The target is the antitoxin SocA-like Panacea domain-containing protein from Corynebacterium diphtheriae.

Target sequence: MISIHDVAARVLELHPSCDKMKLYKLCYFSQGWHLAWTGRPLFNEELQAWKYGAVSPTLRQASELRADDDRRVTQIWSGDSSQLTDYERSVVDTVVSFYGDLGSFHLSDLSHGFAWSTVRGDLPPDASCSDVIPHSLIRREFVENAWGEAPTPNAPERLPSMALDSLEQAADDVAAENAETLRLLAFI

Starting binder sequence: MTNKETVDEIAEKLAKHYKKDKEVIKKFLEKNRDIYFPIINFYKQTGDEESLKEIFDKSSYEIIKKL

Here is the predicted structure of the unmutated complex.
């Protein structure tokens, strides 16, 4: 399993000097589309429902290491982009190609979707929150985005065996949410 | 082709394959799009009806027969 820091390292190869907000959001979108397309997380680091969107605390900390600028990041020292498989790299590259030229505020607005909102519940918009956003909510959000009218990136191509594995993984995740209903359906 | 159009085409192919009502299958796929999105994307990219049927036979046959 790769780290969000490895993903961030790849993002910075494509965008050599990146606003910190943009870096965090591109990593979030990489996770979200990977979950939607494959049923599996790209990385296992927690994403928390912060005021400005979904953020990894460890990535934020790494983005501030050796920084001379409060807003920009040039390197994530704890990341190694060579750890990504060809498919994982194609996911990150697709996400960066689609979202990378959007402004940071536009990206932040896009990241305040279903998963973030569900975790924050009735919290005021400017309240502090460190609650974890579950993968299942992120997956659902990105599937729903694909059903909407706004443009979304196209998945990288997959073999039939990979598509079956991804369907089975998505079913396992939904089963964890709705275990009784899915167990009954699977045994009939 | 949109995801809604893709699901409509998938539902037609599965309806013929399982001898079920297309609209019942379509509503099932739309309701459970969280699970089926990977195969919807696969079909959208490839149009591979035979692999589609094999995937559903292996993953969802019992559920679809009960619809």
């Amino acid at each position: 399993m790769i780290s969000i820091h490895d993903v961030a390292a790849r993002v910075l190869e494509l965008h050599p000097s990146c606003d910190k907000m943009k870096l965090y959001k591109l990593c979030y979108f990489s996770q979200g589309w990977h979950l939607a397309w494959t049923g599996r997380p790209l990385f296992n680091e927690e994403l928390q429902a912060w005021k400005y969107g979904a953020v990894s605390p460890t990535l934020r900390q790494a983005s501030e290491l050796r920084a001379d600028d409060d807003r920009r990041v040039t390197q994530i020292w704890s990341g190694d982009s060579s750890q990504l498989t060809d498919y994982e790299r194609s996911v990150v590259d697709t996400v960066v190609s689609f979202y990378g030229d959007l402004g940071s505020f536009h990206l932040s607005d896009l990241s305040h979707g279903f998963a973030w909102s569900t975790v924050r519940g009735d919290l005021p918009p400017d309240a502090s929150c460190s609650d974890v956003i579950p993968h299942s909510l992120i997956r659902r959000e990105f599937v729903e985005n694909a059903w909407g009218e706004a443009p979304t990136p196209n998945a990288p191509e997959r073999l039939p065996s990979m598509a079956l594995d991804s369907l089975e993984q998505a079913a396992d995740d939904v089963a964890a949410e709705n275990a009784e209903t899915l167990r009954l359906l699977a045994f009939i | 082709m949109t995801n809604k159009e893709t699901v409509d085409e998938i539902a037609e192919k599965l309806a013929k394959h399982y001898k079920k009502d297309k609209e019942v299958i379509k509503k099932f796929l739309e309701k459970n799009r969280d699970i089926y999105f990977p195969i919807i994307n696969f079909y959208k990219q490839t149009g591979d009806e035979e692999s589609l049927k094999e995937i559903f036979d292996k993953s969802s046959y019992e559920i679809i027969k009960k619809l």

All structures and outcomes described here are computed predictions, and none has been checked by experiment.

Step 1 applies Ile55Leu + Lys58Phe to the starting binder, and the model finds it about as likely to bind as before. Both positions lie in the binder's third helix and initially touch target Leu164. As the binder repositions, Leu55 meets target Leu167, a similar hydrophobic partner, while Phe58 only grazes target Asp172. The starting design remains the running best.

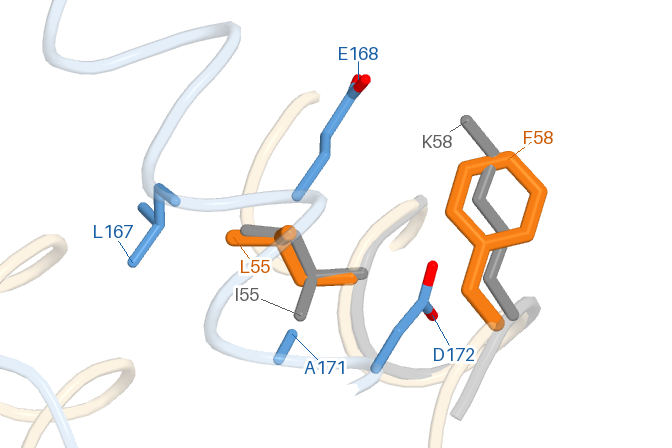
Ile55Leu + Lys58Phe near target Leu167, Glu168, Ala171 and Asp172, with old side chains in gray (overlaid on the new pose), new ones in orange and target residues in blue. Each close-up shows one of several predicted models, with close polar atoms joined by dashes; the text follows the consensus of the predictions, so the two can differ.

Step 2, Pro38Asp + Asp48Glu, is expected to give a much weaker binder and is dropped. In the second helix, Pro38 rests against target Trp37 and Ser166. Asp38 instead meets target Thr38 and Ala170 and pairs with Arg158, while Glu48, in a loop, has no lasting contact. The binder moves and its Asp34 loses a salt bridge to target Arg140. The new charge pair may be poor compensation for losing proline's nonpolar ring.

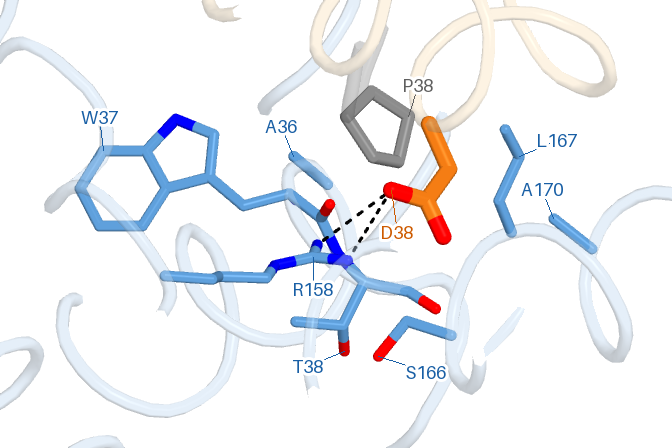
Pro38Asp with target Trp37, Thr38, Arg158, Ser166 and Ala170.

In step 3, Arg33Trp + Ile40Met makes binding far less likely, by the model. Both original second-helix residues lie against target Trp147, and Arg33 also touches target Val143 and forms a salt bridge with Glu144. Tryptophan cannot supply that charge, but the variant has no reliable predicted placement, so contacts cannot explain the result.

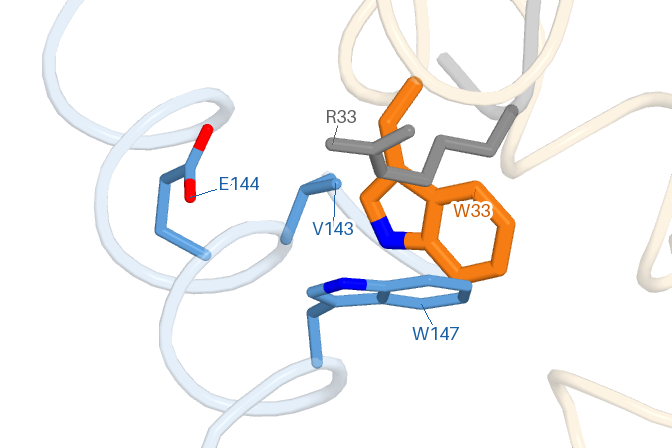
Arg33Trp with target Val143, Glu144 and Trp147.

Step 4, Val7Leu + Asn32His, is expected to strengthen binding and becomes the running best. Leu7, in the first helix, keeps valine's contact with target Trp147, and its longer side chain may cover the ring better. His32 brushes target Thr181 and Leu185, where asparagine had no steady partner. The binder also settles differently, bringing its Phe42 and Ile55 against target Leu167. Neither substitution can be credited alone.

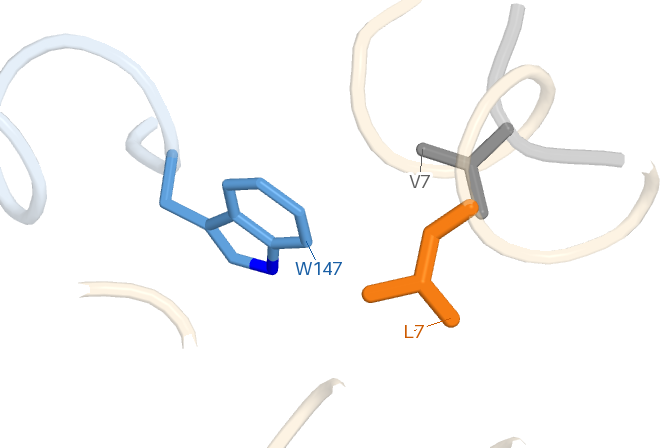
Val7Leu with target Trp147.

With Glu30Arg + Phe37Leu in step 5, the design is much less likely to bind, by the model. Binder Phe37, in the second helix, spans target Ala36, Val143, Ala146 and Trp147, whereas leucine reaches only Ala36 and Val143. Position 30 gives up just a marginal contact with Trp147. The smaller side chain at 37 probably leaves a hydrophobic site underfilled.

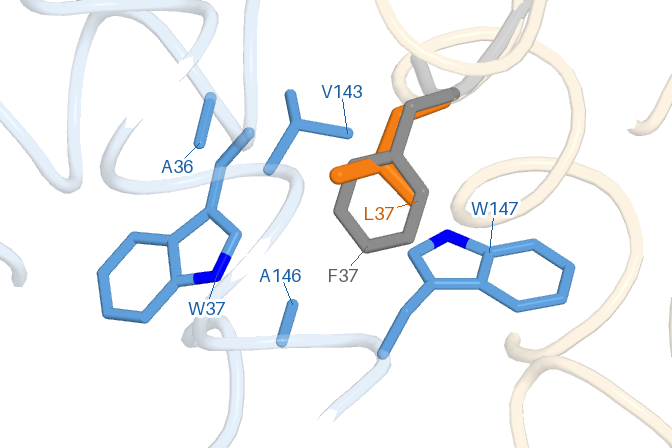
Phe37Leu with target Ala36, Trp37, Val143, Ala146 and Trp147.

Step 6 introduces Ile35Leu + Glu54Lys, and a stronger binder is expected. Leu35, in the second helix, retains the contact with target Val174 and extends to Glu177. Position 54 has no steady partner in either form, although lysine could suit the acidic target helix nearby. Elsewhere, binder Lys4 gains a salt bridge to target Glu149, and binder Phe37 gains contact with target Trp37. The individual contributions are unresolved, and both substitutions join the running best.

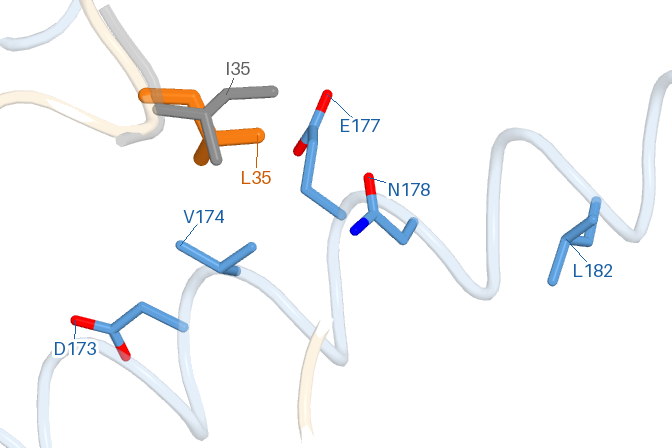
Ile35Leu with target Asp173, Val174, Glu177 and Asn178.

Step 7 tests Arg33Trp + Leu35Met, which the model makes far less likely to bind. Met35 keeps leucine's partners. Trp33 still touches target Val143, Glu144 and Trp147 but forms no salt bridge, and binder Lys4, Pro38 and Ile40 each lose a contact. This suggests that bulk cannot replace arginine's charge and shape.

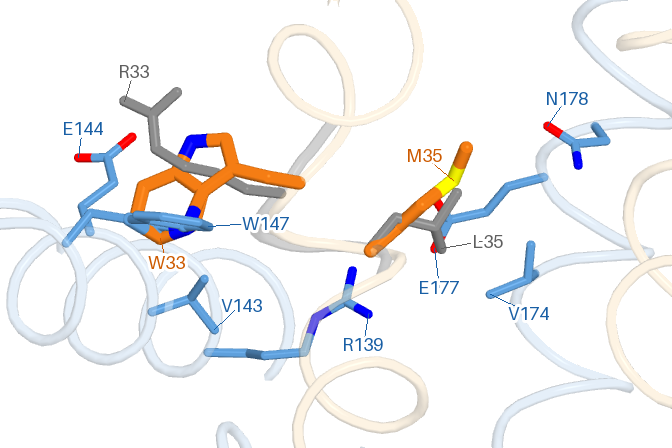
Arg33Trp + Leu35Met with target Val143, Glu144, Trp147, Val174 and Glu177.

Ile39Lys + Ser60Gly, in step 8, is expected to weaken binding. Binder Ile39 lies against target Leu167, whereas lysine only skims Ala171. In the third helix, glycine removes the hydrogen bond from Ser60 to target Asn178, and binder Tyr36 loses its own bond to that residue as the complex rearranges. Either the lost nonpolar contact or the lost hydrogen bonds could be responsible.

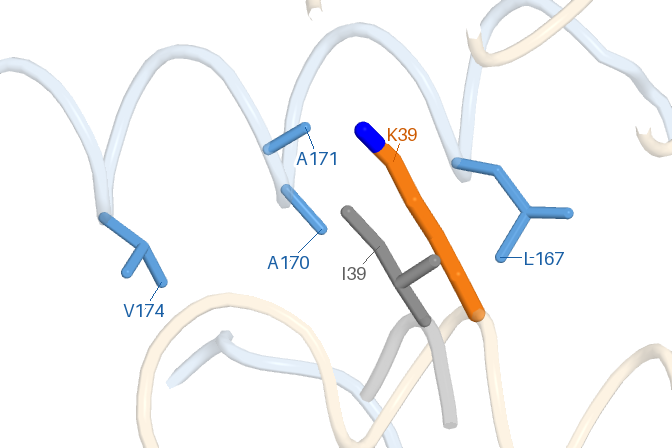
Ile39Lys with target Leu167, Ala170, Ala171 and Val174.

Step 9, Glu30Leu + Phe42Asn, leaves the modelled likelihood of binding essentially unchanged. Both sites are in the second helix. Leu30 adds a contact with target Trp147, while Asn42 keeps target Leu167 but gives up Ala163. A gain may offset a loss, or both may matter little. The running best stays as it is.

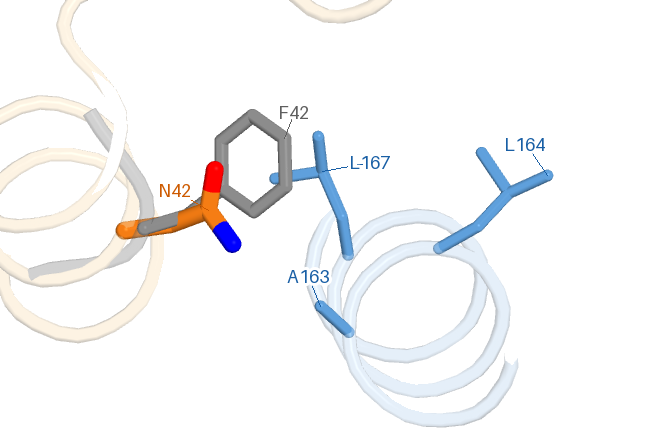
Phe42Asn with target Ala163, Leu164 and Leu167.

A much weaker binder is expected from step 10, Arg33Asn + Gln45Leu. The short Asn33 keeps target Trp147 but loses Val143 and the Glu144 salt bridge. At the far end of the second helix, Gln45 hydrogen-bonds to the backbone of target loop residues Ala155 and Pro156. Leucine touches target Glu157 and Leu159, but its side chain cannot make those bonds. Polar anchoring is thus lost at both sites, and either may contribute.

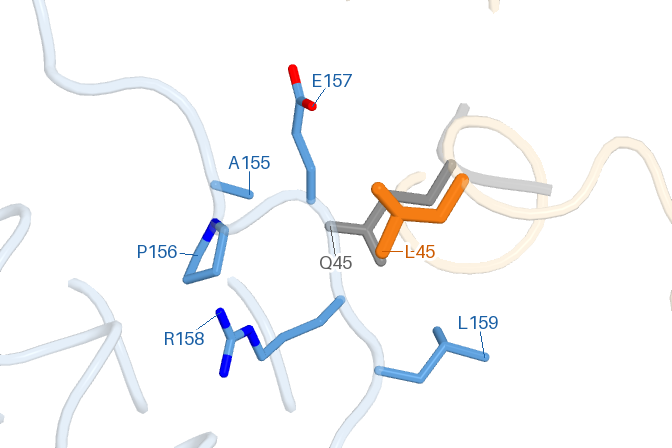
Gln45Leu with target Ala155, Pro156, Glu157 and Leu159.

In step 11, Pro38Arg + Gln45Lys sharply lowers the modelled likelihood of binding. Pro38 fits against target Trp37 and Thr38, where a long, charged side chain may be hard to accommodate, and lysine may not reproduce glutamine's bonds to the target loop. Both ideas are tentative, because the model cannot place this variant with any certainty.

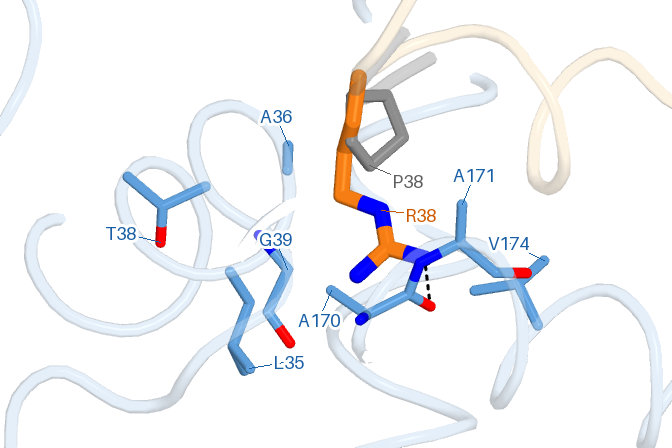
Pro38Arg with target Ala36, Thr38, Gly39, Ala170 and Val174.

Step 12 combines Phe37Ile + Phe42Trp and is expected to bind far more weakly. Ile37 keeps target Val143 but trades Ala36, Trp37, Ala146 and Trp147 for Thr38 and Gly39. Trp42 retains only target Leu167, and binder Asn3 loses its hydrogen bond to the backbone of target Ala146. As with leucine, an aliphatic side chain at 37 appears unable to cover the same surface as the aromatic ring.

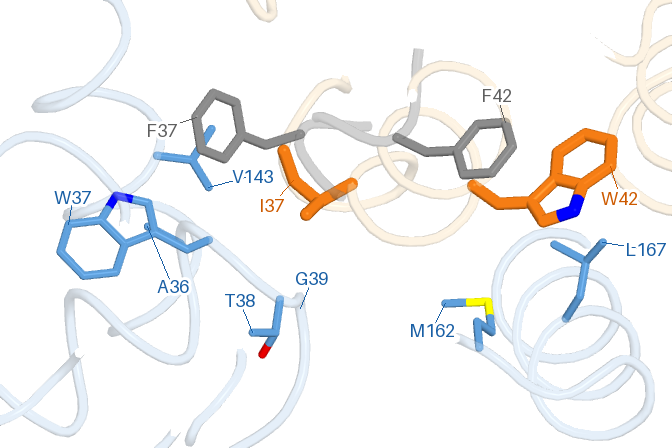
Phe37Ile + Phe42Trp with target Ala36, Trp37, Thr38, Gly39, Val143 and Leu167.

Step 13, Phe37Leu + Ile39Val, is much less likely to bind, by the model. Val39 preserves the contact with target Leu167, but Leu37 misses target Trp37, Ala146 and Trp147. Hydrogen bonds from binder Tyr36 to target Asn178 and from binder Gln45 to target Ala155 also disappear. The recurrence with a different second substitution points toward Phe37Leu as the main cause.

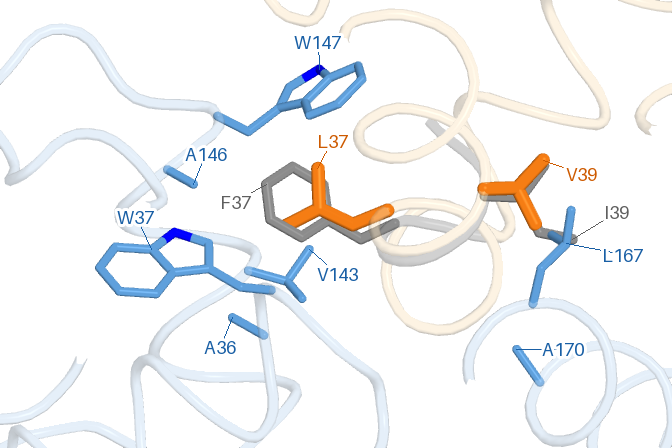
Phe37Leu + Ile39Val with target Ala36, Trp37, Val143, Ala146, Trp147 and Leu167.

For step 14, Arg33Lys + Ser51Ile, the expectation is a much weaker binder. Lys33 keeps the salt bridge to target Glu144 and the contact with Trp147 but loses Val143. Ile51 makes firmer contact with target Leu164 than serine does, while its third-helix neighbors Ile55 and Ser59 lose target Glu168 and Ala175, respectively. Positive charge alone may be insufficient at 33, although Ile51 could also be disturbing its helix.

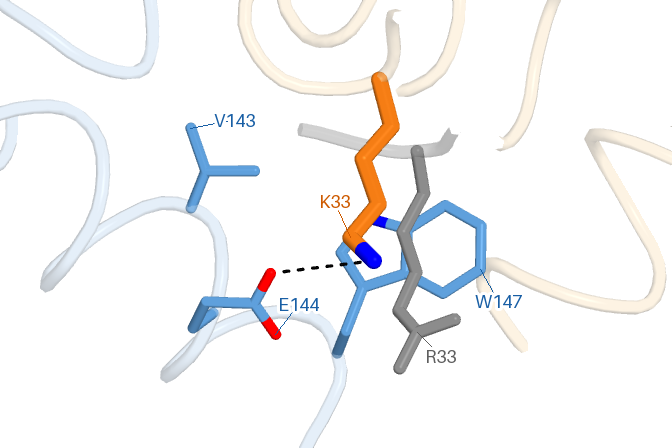
Arg33Lys with target Val143, Glu144 and Trp147.

Step 15 makes Lys4Glu + Lys58Leu, and the design is less likely to bind, by the model. Glu4 hydrogen-bonds to target Trp147 but forfeits the salt bridge to Glu149. Lys58, which in the running best pairs with target Glu168 and Asp172, becomes a leucine that scarcely reaches Ala175. Removing positive charge opposite these acids is a plausible cause. Lys58 had no such salt bridges in step 1, which may explain why replacing it was tolerated there.

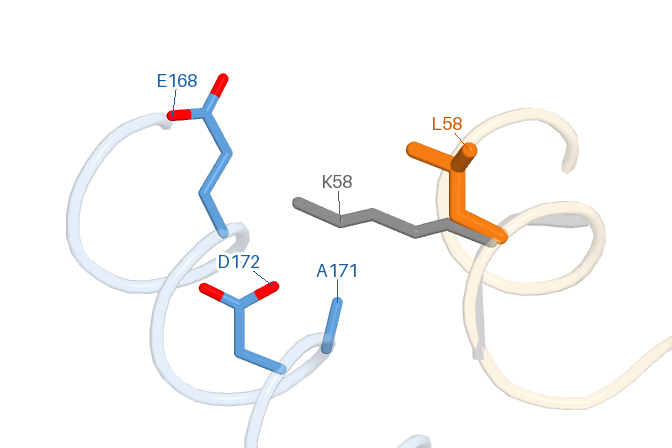
Lys58Leu with target Glu168, Ala171 and Asp172.

Step 16, Arg33Gly + Lys66Met, is expected to weaken binding greatly. Gly33 retains only a faint contact with target Val143, losing Glu144 and Trp147, and glycine may also destabilize the helix. Near the binder's C-terminus, position 66 merely exchanges target Leu182 for Leu185, so the loss of arginine is the likelier cause.

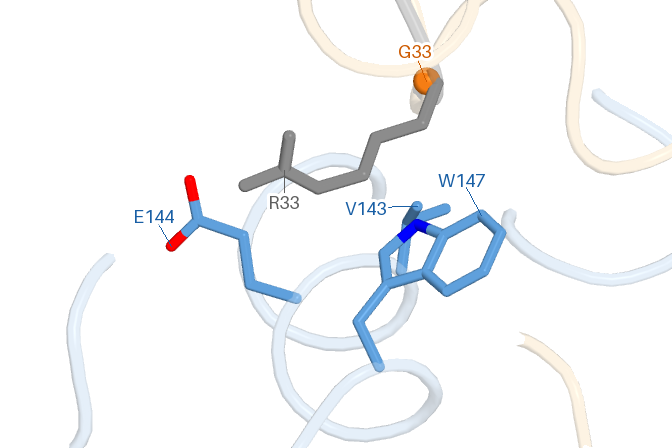
Arg33Gly with target Val143, Glu144 and Trp147.

The best design overall is that of step 6, carrying Val7Leu + Asn32His + Ile35Leu + Glu54Lys. The model places it confidently and finds it far more likely to bind than the starting design.

Final binder sequence: MTNKETLDEIAEKLAKHYKKDKEVIKKFLEKHRDLYFPIINFYKQTGDEESLKKIFDKSSYEIIKKL

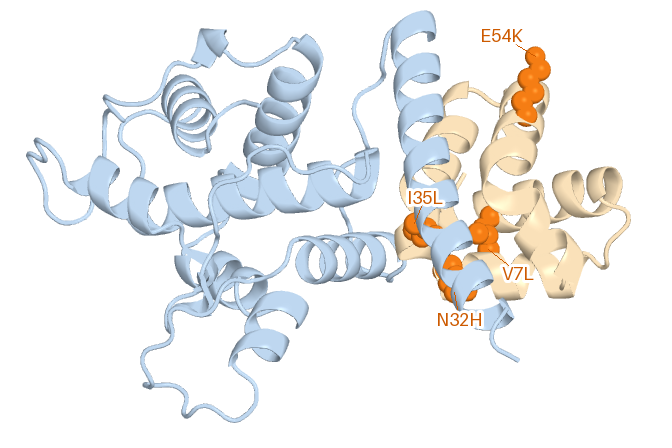
The final complex, with the target in pale blue, the binder in pale orange and side chains that differ from the start as orange spheres.

The predictions favor a binder that surrounds target Trp147 and its neighbors with nonpolar surface, supplied by Leu7, Ile40 and especially the aromatic Phe37. Binder Arg33 appears to need both its charge, for target Glu144, and its shape, for Val143 and Trp147, while compact Pro38 suits target Trp37 and Thr38. Along the target's C-terminal helix, the favored design presents hydrophobic Leu35, Ile39, Ile55 and Ile63 and hydrogen-bonds to Asn178 through Tyr36 and Ser60. Binder Gln45 holds the target loop backbone, Asp34 pairs with target Arg140, and Lys4 and Lys58 meet target acids. Binder positions 30 and 42 seem more tolerant.

The predictions argue against replacing binder Arg33, even with lysine, swapping Phe37 for an aliphatic residue, placing charge at 38 or 39, or removing the polar anchors. Because every substitution was made as part of a pair, these preferences are inferences, best supported at positions 33 and 37.